# Reading a minibinder's interface with a Rhodobacterales integron protein

The target is a protein from Rhodobacterales annotated as an integron protein, and the sequence used here may be a single domain of it. The binding site combines an acidic loop, a surface of strands with more acidic residues along one side, and the end of the chain.

Target sequence: MKNLLISATVATLCCSALAAQTSVEQSKSIPIMLLPDTDHGTCSIGLQVNQGGAELRSGPGTQFPVIAILEAGHVVSGCNEQDGWDGVIDGQDETCSIGISVATPRPYIGPCDSGWIDQNSLTSIYG

Starting binder, 80 residues: VNFRYFRFPDFGGYLSDREMYRYLTERIHQGEASEEEIIYFLRYLRYEARRRPGYRASMLRREFRRLSRIPYVRRFVDEV

Structure prediction before any mutation:
């Protein structure tokens, strides 16, 4: 009977230690998507960072790591949206290999930084 | 409503859609837009949101909602 009480204590310590060690910190990123747009090229929406700045994240949520901080007034190109986040490119036009139409949705593969910003941190300045 | 014929006297006539969007957004957020400019822009946003696909339509609806919370703008929402 005495050894069974010790076993219960070990199980508690085991759960605590394993939970801490099995935490998965995966560098997951959700690519922003280039979308078809009949009358406009890809990523042709202009978005400006509101007062207070914005965090650029690797995915559309606060669970994704911050990869950059953008200052208030900074302009980015809006490409898509997910879960209340805008998928953006830090740059404009052909310098970022955007503005070209696509026939089907596909991930951005280009020279400019890309990521996700909370929609509440952005104001559209041209669409 | 025919959006192509709205005049912008300060620019000697007409603006492109991109120029108009930037100009009117700036004036509305600064509290400087006229009633005519506010009604025109709200109608533009609603009209374009109905005819545009996907993300662009969503962005236009979001801008409409954002502007509609401004007390200076809110009073004209029922006219569009």
């Amino acid at each position: 009977m005495k050894n069974l009480l010790i076993s219960a204590t070990v199980a508690t310590l085991c759960c605590s230690a394993l939970a801490a060690q099995t935490s998965v910190e995966q560098s997951k990123s959700i690519p922003i998507m280039l979308l078809p747009d009949t009358d406009h090229g890809t990523c042709s929406i202009g978005l400006q960072v509101n007062q207070g700045g914005a965090e650029l994240r690797s995915g559309p949520g606060t669970q994704f790591p911050v990869i950059a901080i953008l200052e208030a007034g900074h302009v980015v190109s809006g490409c898509n949206e997910q879960d209340g986040w805008d998928g953006v490119i830090d740059g404009q036009d052909e310098t970022c290999s955007i503005g070209i139409s696509v026939a089907t949705p596909r991930p951005y593969i280009g020279p400019c930084d890309s990521g996700w910003i909370d929609q509440n941190s952005l104001t559209s300045i041209y669409g | 409503v025919n959006f192509r014929y709205f005049r912008f006297p300060d620019f000697g006539g007409y603006l492109s859609d991109r120029e108009m969007y930037r100009y009117l957004t700036e004036r509305i957020h600064q509290g400087e837009a006229s009633e005519e400019e506010i009604i025109y822009f709200l109608r533009y946003l609603r009209y374009e949101a109905r005819r545009r696909p996907g993300y662009r339509a969503s962005m236009l609806r979001r801008e409409f909602r954002r502007l509609s919370r401004i007390p200076y703008v809110r009073r004209f929402v029922d006219e569009v």

Nothing here has been measured in a lab: the structures come from a computer model, which also judges the effect of each change.

At the start, the binder's helix 3 lays Y55 and M59 against target I45, while its R56 and R62 pair with target D37 and D86. Binder R52, in a loop, pairs with target D39, and helix 1 rests R18 and Y21 against target Y126. Each variant is built on, and compared with, the best design so far, called the working design. All substitutions are in the binder.

## The acidic loop and the surrounding surface

Would R52→I with R62→K tighten or loosen the grip on the target?

Loosen it greatly, the model predicts. Isoleucine cannot keep the salt bridge to target D39, although binder R51 takes it over. K62 hydrogen-bonds to target Q119 but loses the bridge to D86, and binder R56 lets go of target D37 and S44. The starting design stays.

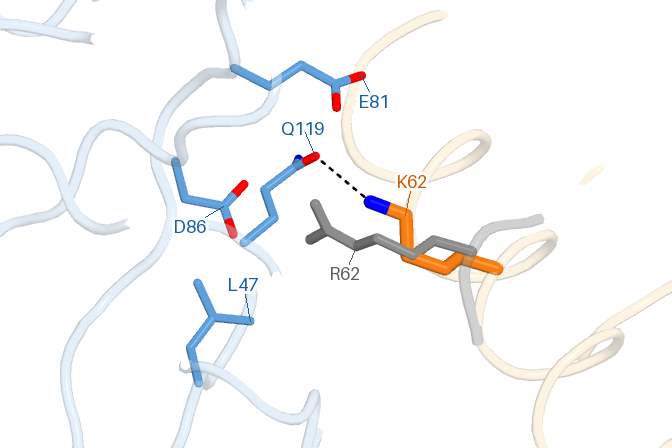
R62→K beside target E81, D86 and Q119, with the old side chain gray, the new one orange and target residues blue. Here and below, any dashes link polar atoms that lie close in one sampled model; some don't hold up in repeat predictions, and the text doesn't count them.

What do M20→A and R52→Y do to affinity?

Predicted affinity increases, and this becomes the working design. Y52 packs against and hydrogen-bonds to target D39 and H40, while binder R51 supplies the bridge to D39. Position 20 has no steady contact either way, so tyrosine is the likelier cause, though it is not tested alone.

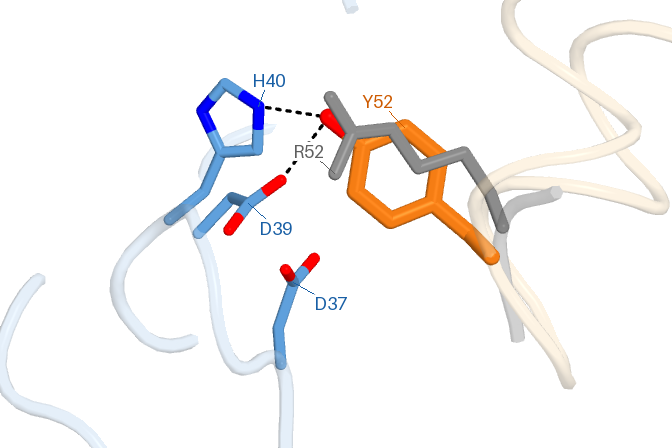
R52→Y with target D37, D39 and H40.

Does the variant with R18→K and R22→I hold on more tightly?

Seemingly not; its modelled grip is far looser. K18 still lies against target Y126, but I22 only grazes I125, where arginine packs. Binder R66 also loses its hydrogen bond to the target's L122 backbone. A short, branched side chain may suit position 22 poorly.

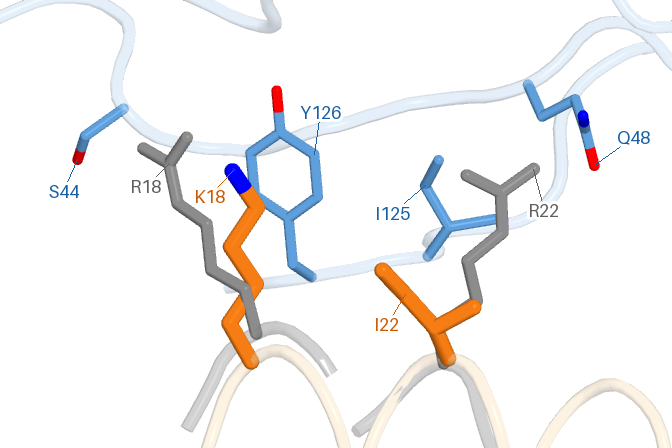
R18→K and R22→I near target I125 and Y126.

Would T25→I, Y52→F, Y55→E and E63→D together disrupt binding?

Yes, predicted binding is severely disrupted, and the model cannot place the binder reliably. Y55→E is a natural suspect: it trades a ring packed against target I45 and G78 through E81 for a negative charge near E81 and D86. F52 also lacks tyrosine's hydrogen-bonding hydroxyl, so blame remains uncertain.

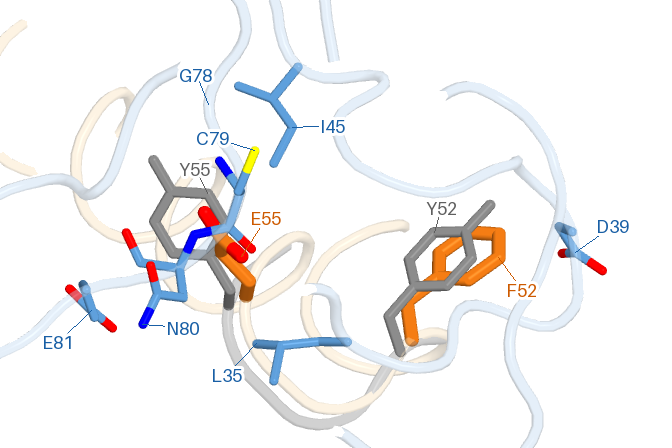
Y55→E and Y52→F, laid onto the earlier design's pose, near target D39, I45 and E81.

## Helix 3 and the end of the target chain

Is L60→Y something I'd regret ordering?

No, it improves predicted binding and is carried forward. Leucine makes no steady contact, while the longer tyrosine just reaches target G127. Meanwhile, binder Y52 stops packing against target D39, and binder R62 loses a bridge to target E81. The gain belongs to this substitution, but the contacts do not explain it.

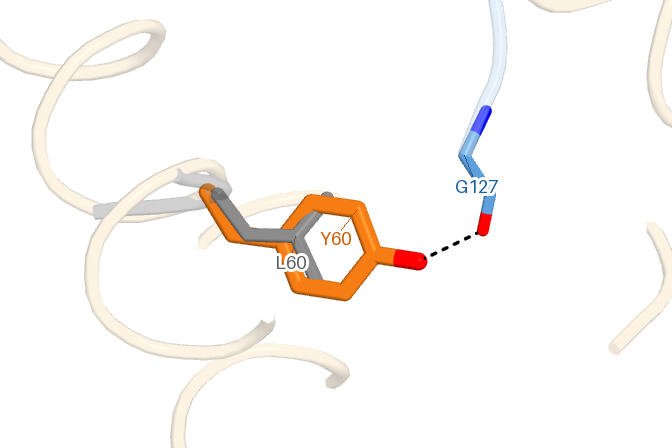
L60→Y beside target G127.

Would R18→N, R56→Q, R62→A and R66→D tighten or loosen the grip?

Loosen it drastically in the model, which finds no convincing placement. The replaced arginines cover target Y126, pair with D37 and D86, and hydrogen-bond to the backbone of Q119 and L122. Losing so much positive charge against an acidic site plausibly hurts, but no single substitution can be blamed.

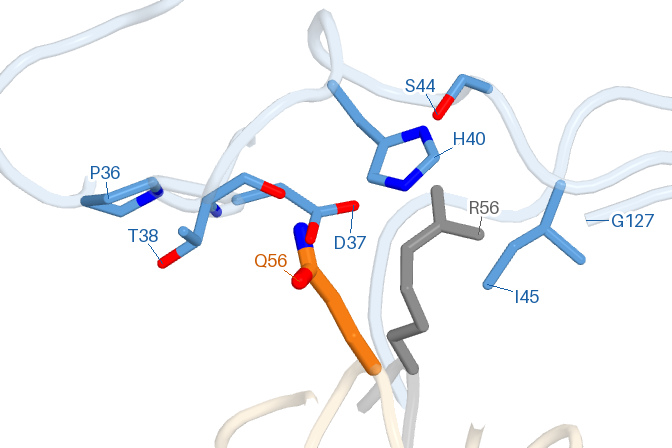
R56→Q, laid onto the earlier design's pose, near target D37, H40, S44 and I45.

How does affinity respond to R18→K with R66→G?

Computed affinity decreases. Lysine again keeps contact with target Y126, whereas glycine gives up the hydrogen bonds to the Q119 and L122 backbone. Glycine also tends to destabilize helices, so position 66 is the likelier source of the loss.

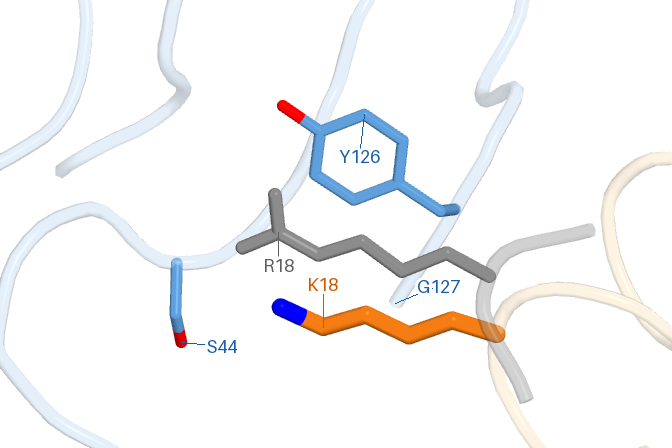
R18→K near target S44, Y126 and G127.

Does a variant carrying V1→I, Y52→L, R56→H and M59→R hold on more tightly?

Seemingly not; the predicted grip is far weaker, with no dependable bound arrangement. Histidine is shorter than arginine and usually neutral, a poor partner for target D37. R59 would bring charge to the hydrophobic I45, and L52 cannot hydrogen-bond to target H40 through its side chain. Any of these could contribute, while V1 has no steady contact to lose.

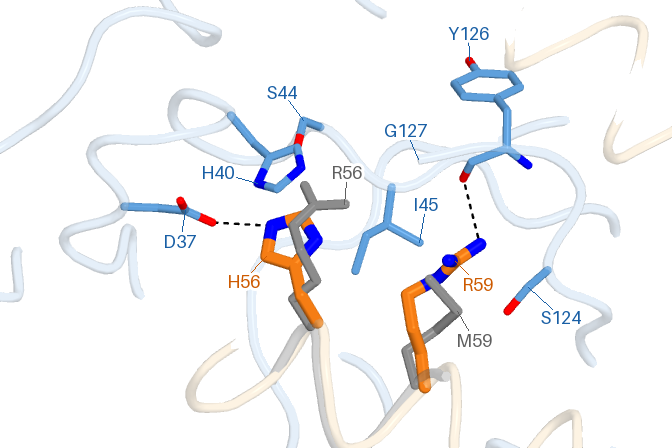
R56→H and M59→R near target D37, H40, I45 and S124.

Would R51→Y with R62→N disrupt binding?

Yes, binding is expected to suffer badly. Y51 only brushes target D39, and N62 only brushes E81 and Q119. The salt bridges to target D39 and D86 both disappear, suggesting that neutral polar groups are poor stand-ins for arginine in at least one of these places.

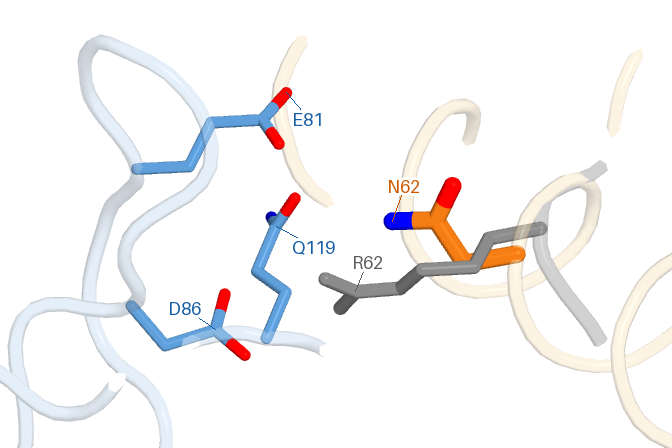
R62→N with target E81, D86 and Q119.

Would I regret ordering Y55→H with R62→K?

Probably; predicted binding gets much worse, and the binder's position becomes uncertain. Histidine offers a smaller ring and lacks the hydroxyl that reaches target D86. Lysine at 62 has already failed to bridge to D86 in an earlier variant, so this pair may remove both of the binder's holds on that residue.

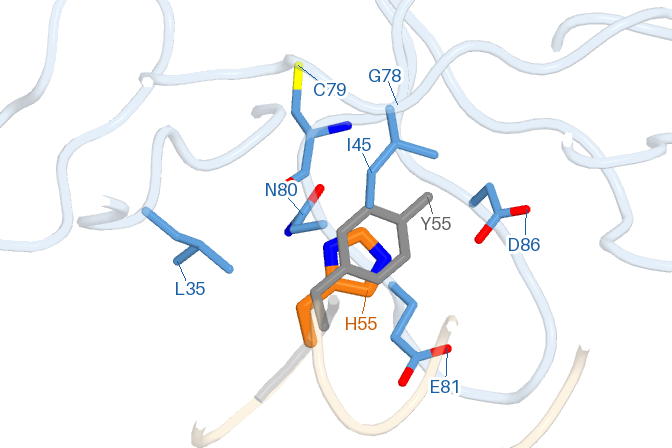
Y55→H among target I45, G78, C79, N80, E81 and D86.

Would R22→Y, R56→T, E63→N and R66→L tighten or loosen the grip?

Loosen it sharply, by the model's estimate. T56 only grazes target I45, abandoning D37, H40, S44 and G127. Y22 loses the backbone hydrogen bond with target I125, and neither N63 nor L66 holds a steady contact. With so much lost, the individual effects cannot be separated.

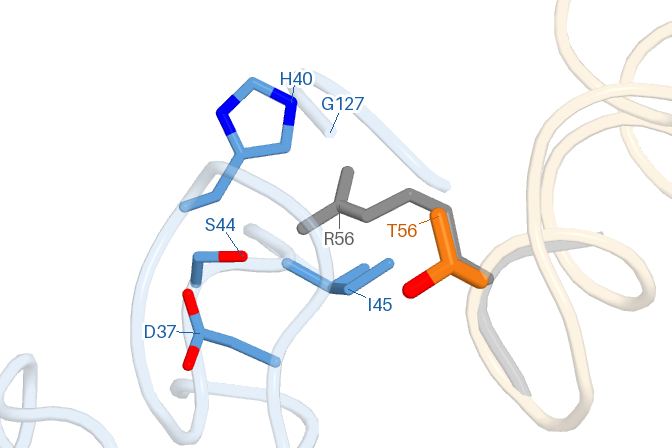
R56→T near target D37, H40, S44, I45 and G127.

What is the effect on affinity of Y21→K, Y55→S, Y60→R and R66→P?

Predicted affinity falls steeply, and the binder shifts on the target. K21 leaves target S124, I125 and Y126 to pair with D39, while S55 touches L35 instead of the I45 surface. R60 makes only glancing contact, and P66, a helix breaker, makes no steady one. The shift also brings binder E48 close to the like-charged target D37.

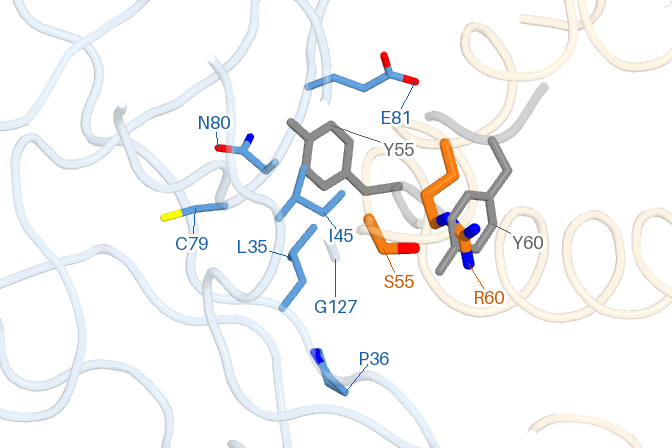
Y55→S and Y60→R near target L35, I45, E81 and G127.

## Around target I45, S124 and E81

Does the variant with M59→V and E63→S hold on more tightly?

Seemingly yes, in the model, and it becomes the working design. V59 keeps contact with target I45 but not S124, and S63 gives up the hydrogen bond to S124. Binder Y60 now packs against target G127, and binder R62 bridges to target E81 while releasing Q119. Smaller side chains may let the helix settle better, and removing a negative charge may suit this acidic target.

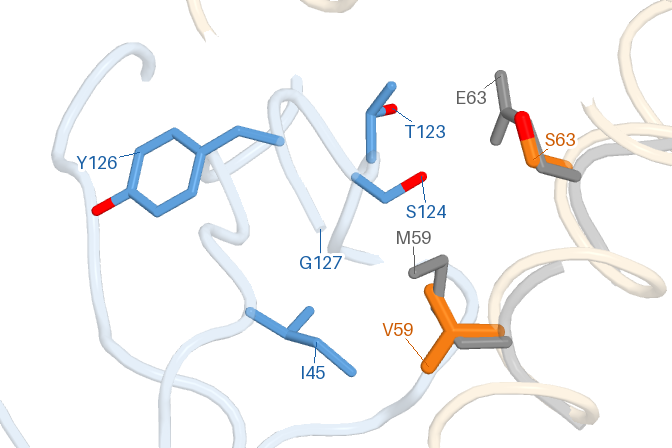
M59→V and E63→S near target I45, S124 and G127.

Would R7→Y, H29→Y, S58→R and R69→E disrupt binding?

No, they enhance predicted binding, and all are carried forward. R58 turns a hydrogen bond with target E81 into a salt bridge with packing. Binder R18 and R62 also gain hydrogen bonds to target Y126 and Q119, respectively. Positions 7, 29 and 69 make little or no contact, so R58 is the most plausible contributor, though it is not isolated.

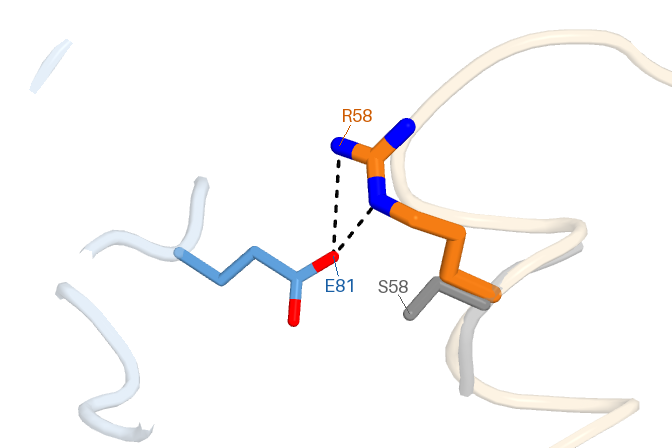
S58→R beside target E81.

Is Y29→K an order I'd regret?

Not really; predicted binding is about unchanged, and the working design keeps Y29. Tyrosine only skims target T123, and lysine has no steady contact. This peripheral position appears to matter little to the interface.

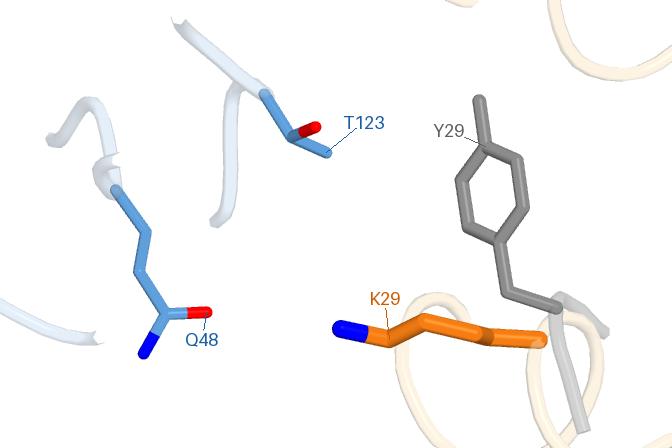
Y29→K near target Q48 and T123.

Would R18→T with V59→M tighten or loosen the grip?

Loosen it, the model suggests. T18 still touches target Y126 but loses the hydrogen bond. M59 reaches target L47 and S124 as well as I45, yet binder Y55, Y60 and R62 lose contacts with target D86, G127 and Q119, respectively. The longer side chain may hold its neighbors away, though threonine could also explain the decline.

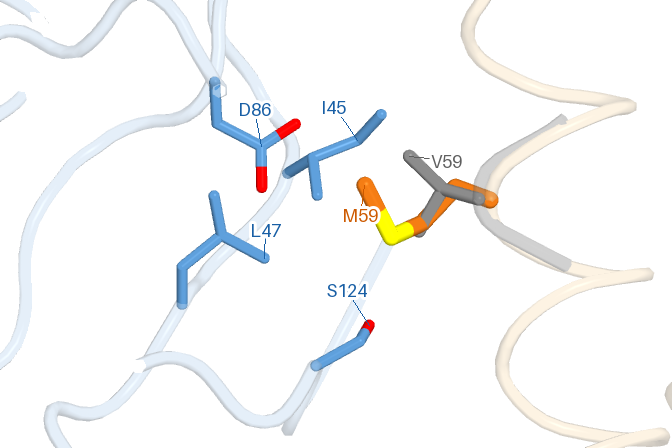
V59→M with target I45, L47, D86 and S124.

How do R22→Q and Y55→L affect affinity?

Computed affinity decreases greatly. Leucine still packs against target I45 and G78 through N80, but loses E81 and the hydrogen bond to D86. Q22 loses the backbone hydrogen bond with target I125. Binder R58 picks up a bridge to target D86, which apparently does not compensate.

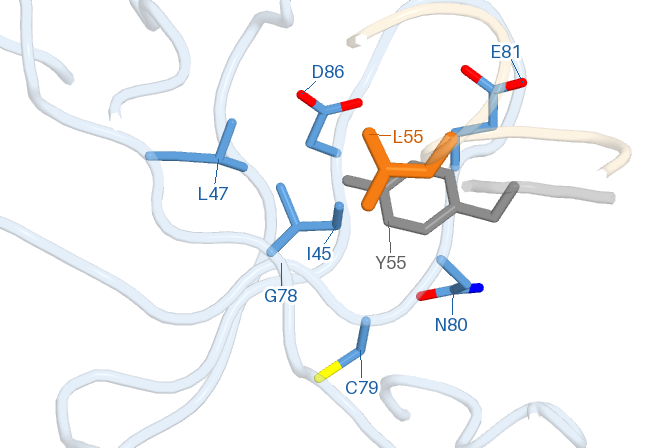
Y55→L among target I45, G78, C79, N80, E81 and D86.

Does a variant with Y21→L, V59→I, S63→A and R66→L hold on more tightly?

Seemingly not; its predicted grip loosens greatly. L21 touches target G127 instead of spanning S124 through Y126, and L66 trades backbone hydrogen bonds for packing on T123. I59 and A63 reach target I125, but binder R18 leaves target Y126 and binder R22 loses its backbone bond. The new hydrophobic contacts seem a poor exchange along this strand.

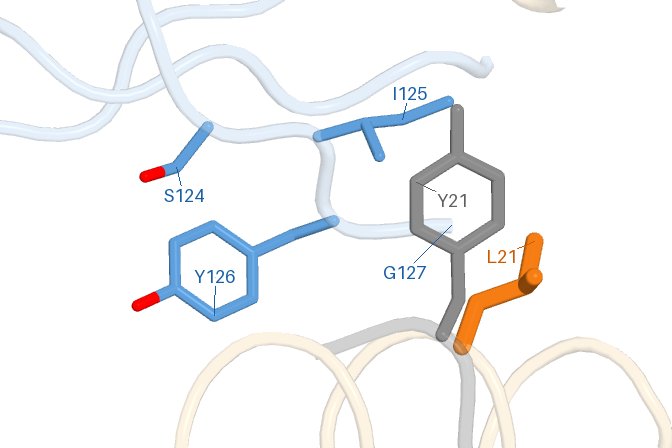
Y21→L near target S124, I125, Y126 and G127.

## What this target wants from a binder

The best design overall carries R7→Y, M20→A, H29→Y, R52→Y, S58→R, M59→V, L60→Y, E63→S and R69→E. It is predicted to bind far better than the start, with a confidently modelled interface.

Final binder: VNFRYFYFPDFGGYLSDREAYRYLTERIYQGEASEEEIIYFLRYLRYEARRYPGYRARVYRRSFRRLSEIPYVRRFVDEV

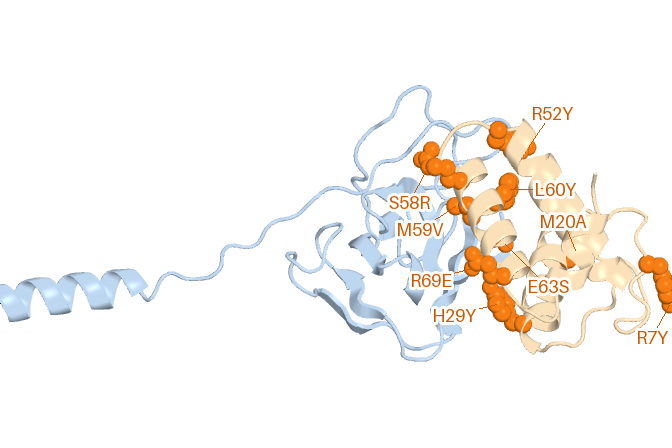
The final complex, with the target pale blue, the binder pale orange and side chains that differ from the start as orange spheres.

The predictions favor tyrosines that combine packing with hydrogen bonding. Binder Y55 covers target I45 and G78 through E81 and bonds to D86, while binder Y21 lies along target S124 through Y126. Tyrosine is also favored at 52, against target T38 and H40, and at 60, against G127.

Around these rings, the predictions favor arginine's reach and charge. Binder R51 pairs with target D39, R56 with D37, R58 with E81, and R62 with E81 and D86. Binder R66 bonds to the target's Q119 and L122 backbone, while binder R18 and R22 hold target Y126 and I125. Small residues appear suitable at 59 and 63, with valine against target I45 and serine near S124.

The predictions argue against replacing Y21 or Y55, against shortening or neutralizing the interface arginines, even to lysine at 62, and against trading hydrogen bonds for hydrophobic contact alone. Most substitutions are tested in groups, so the overall pattern is better supported than the role of any one position.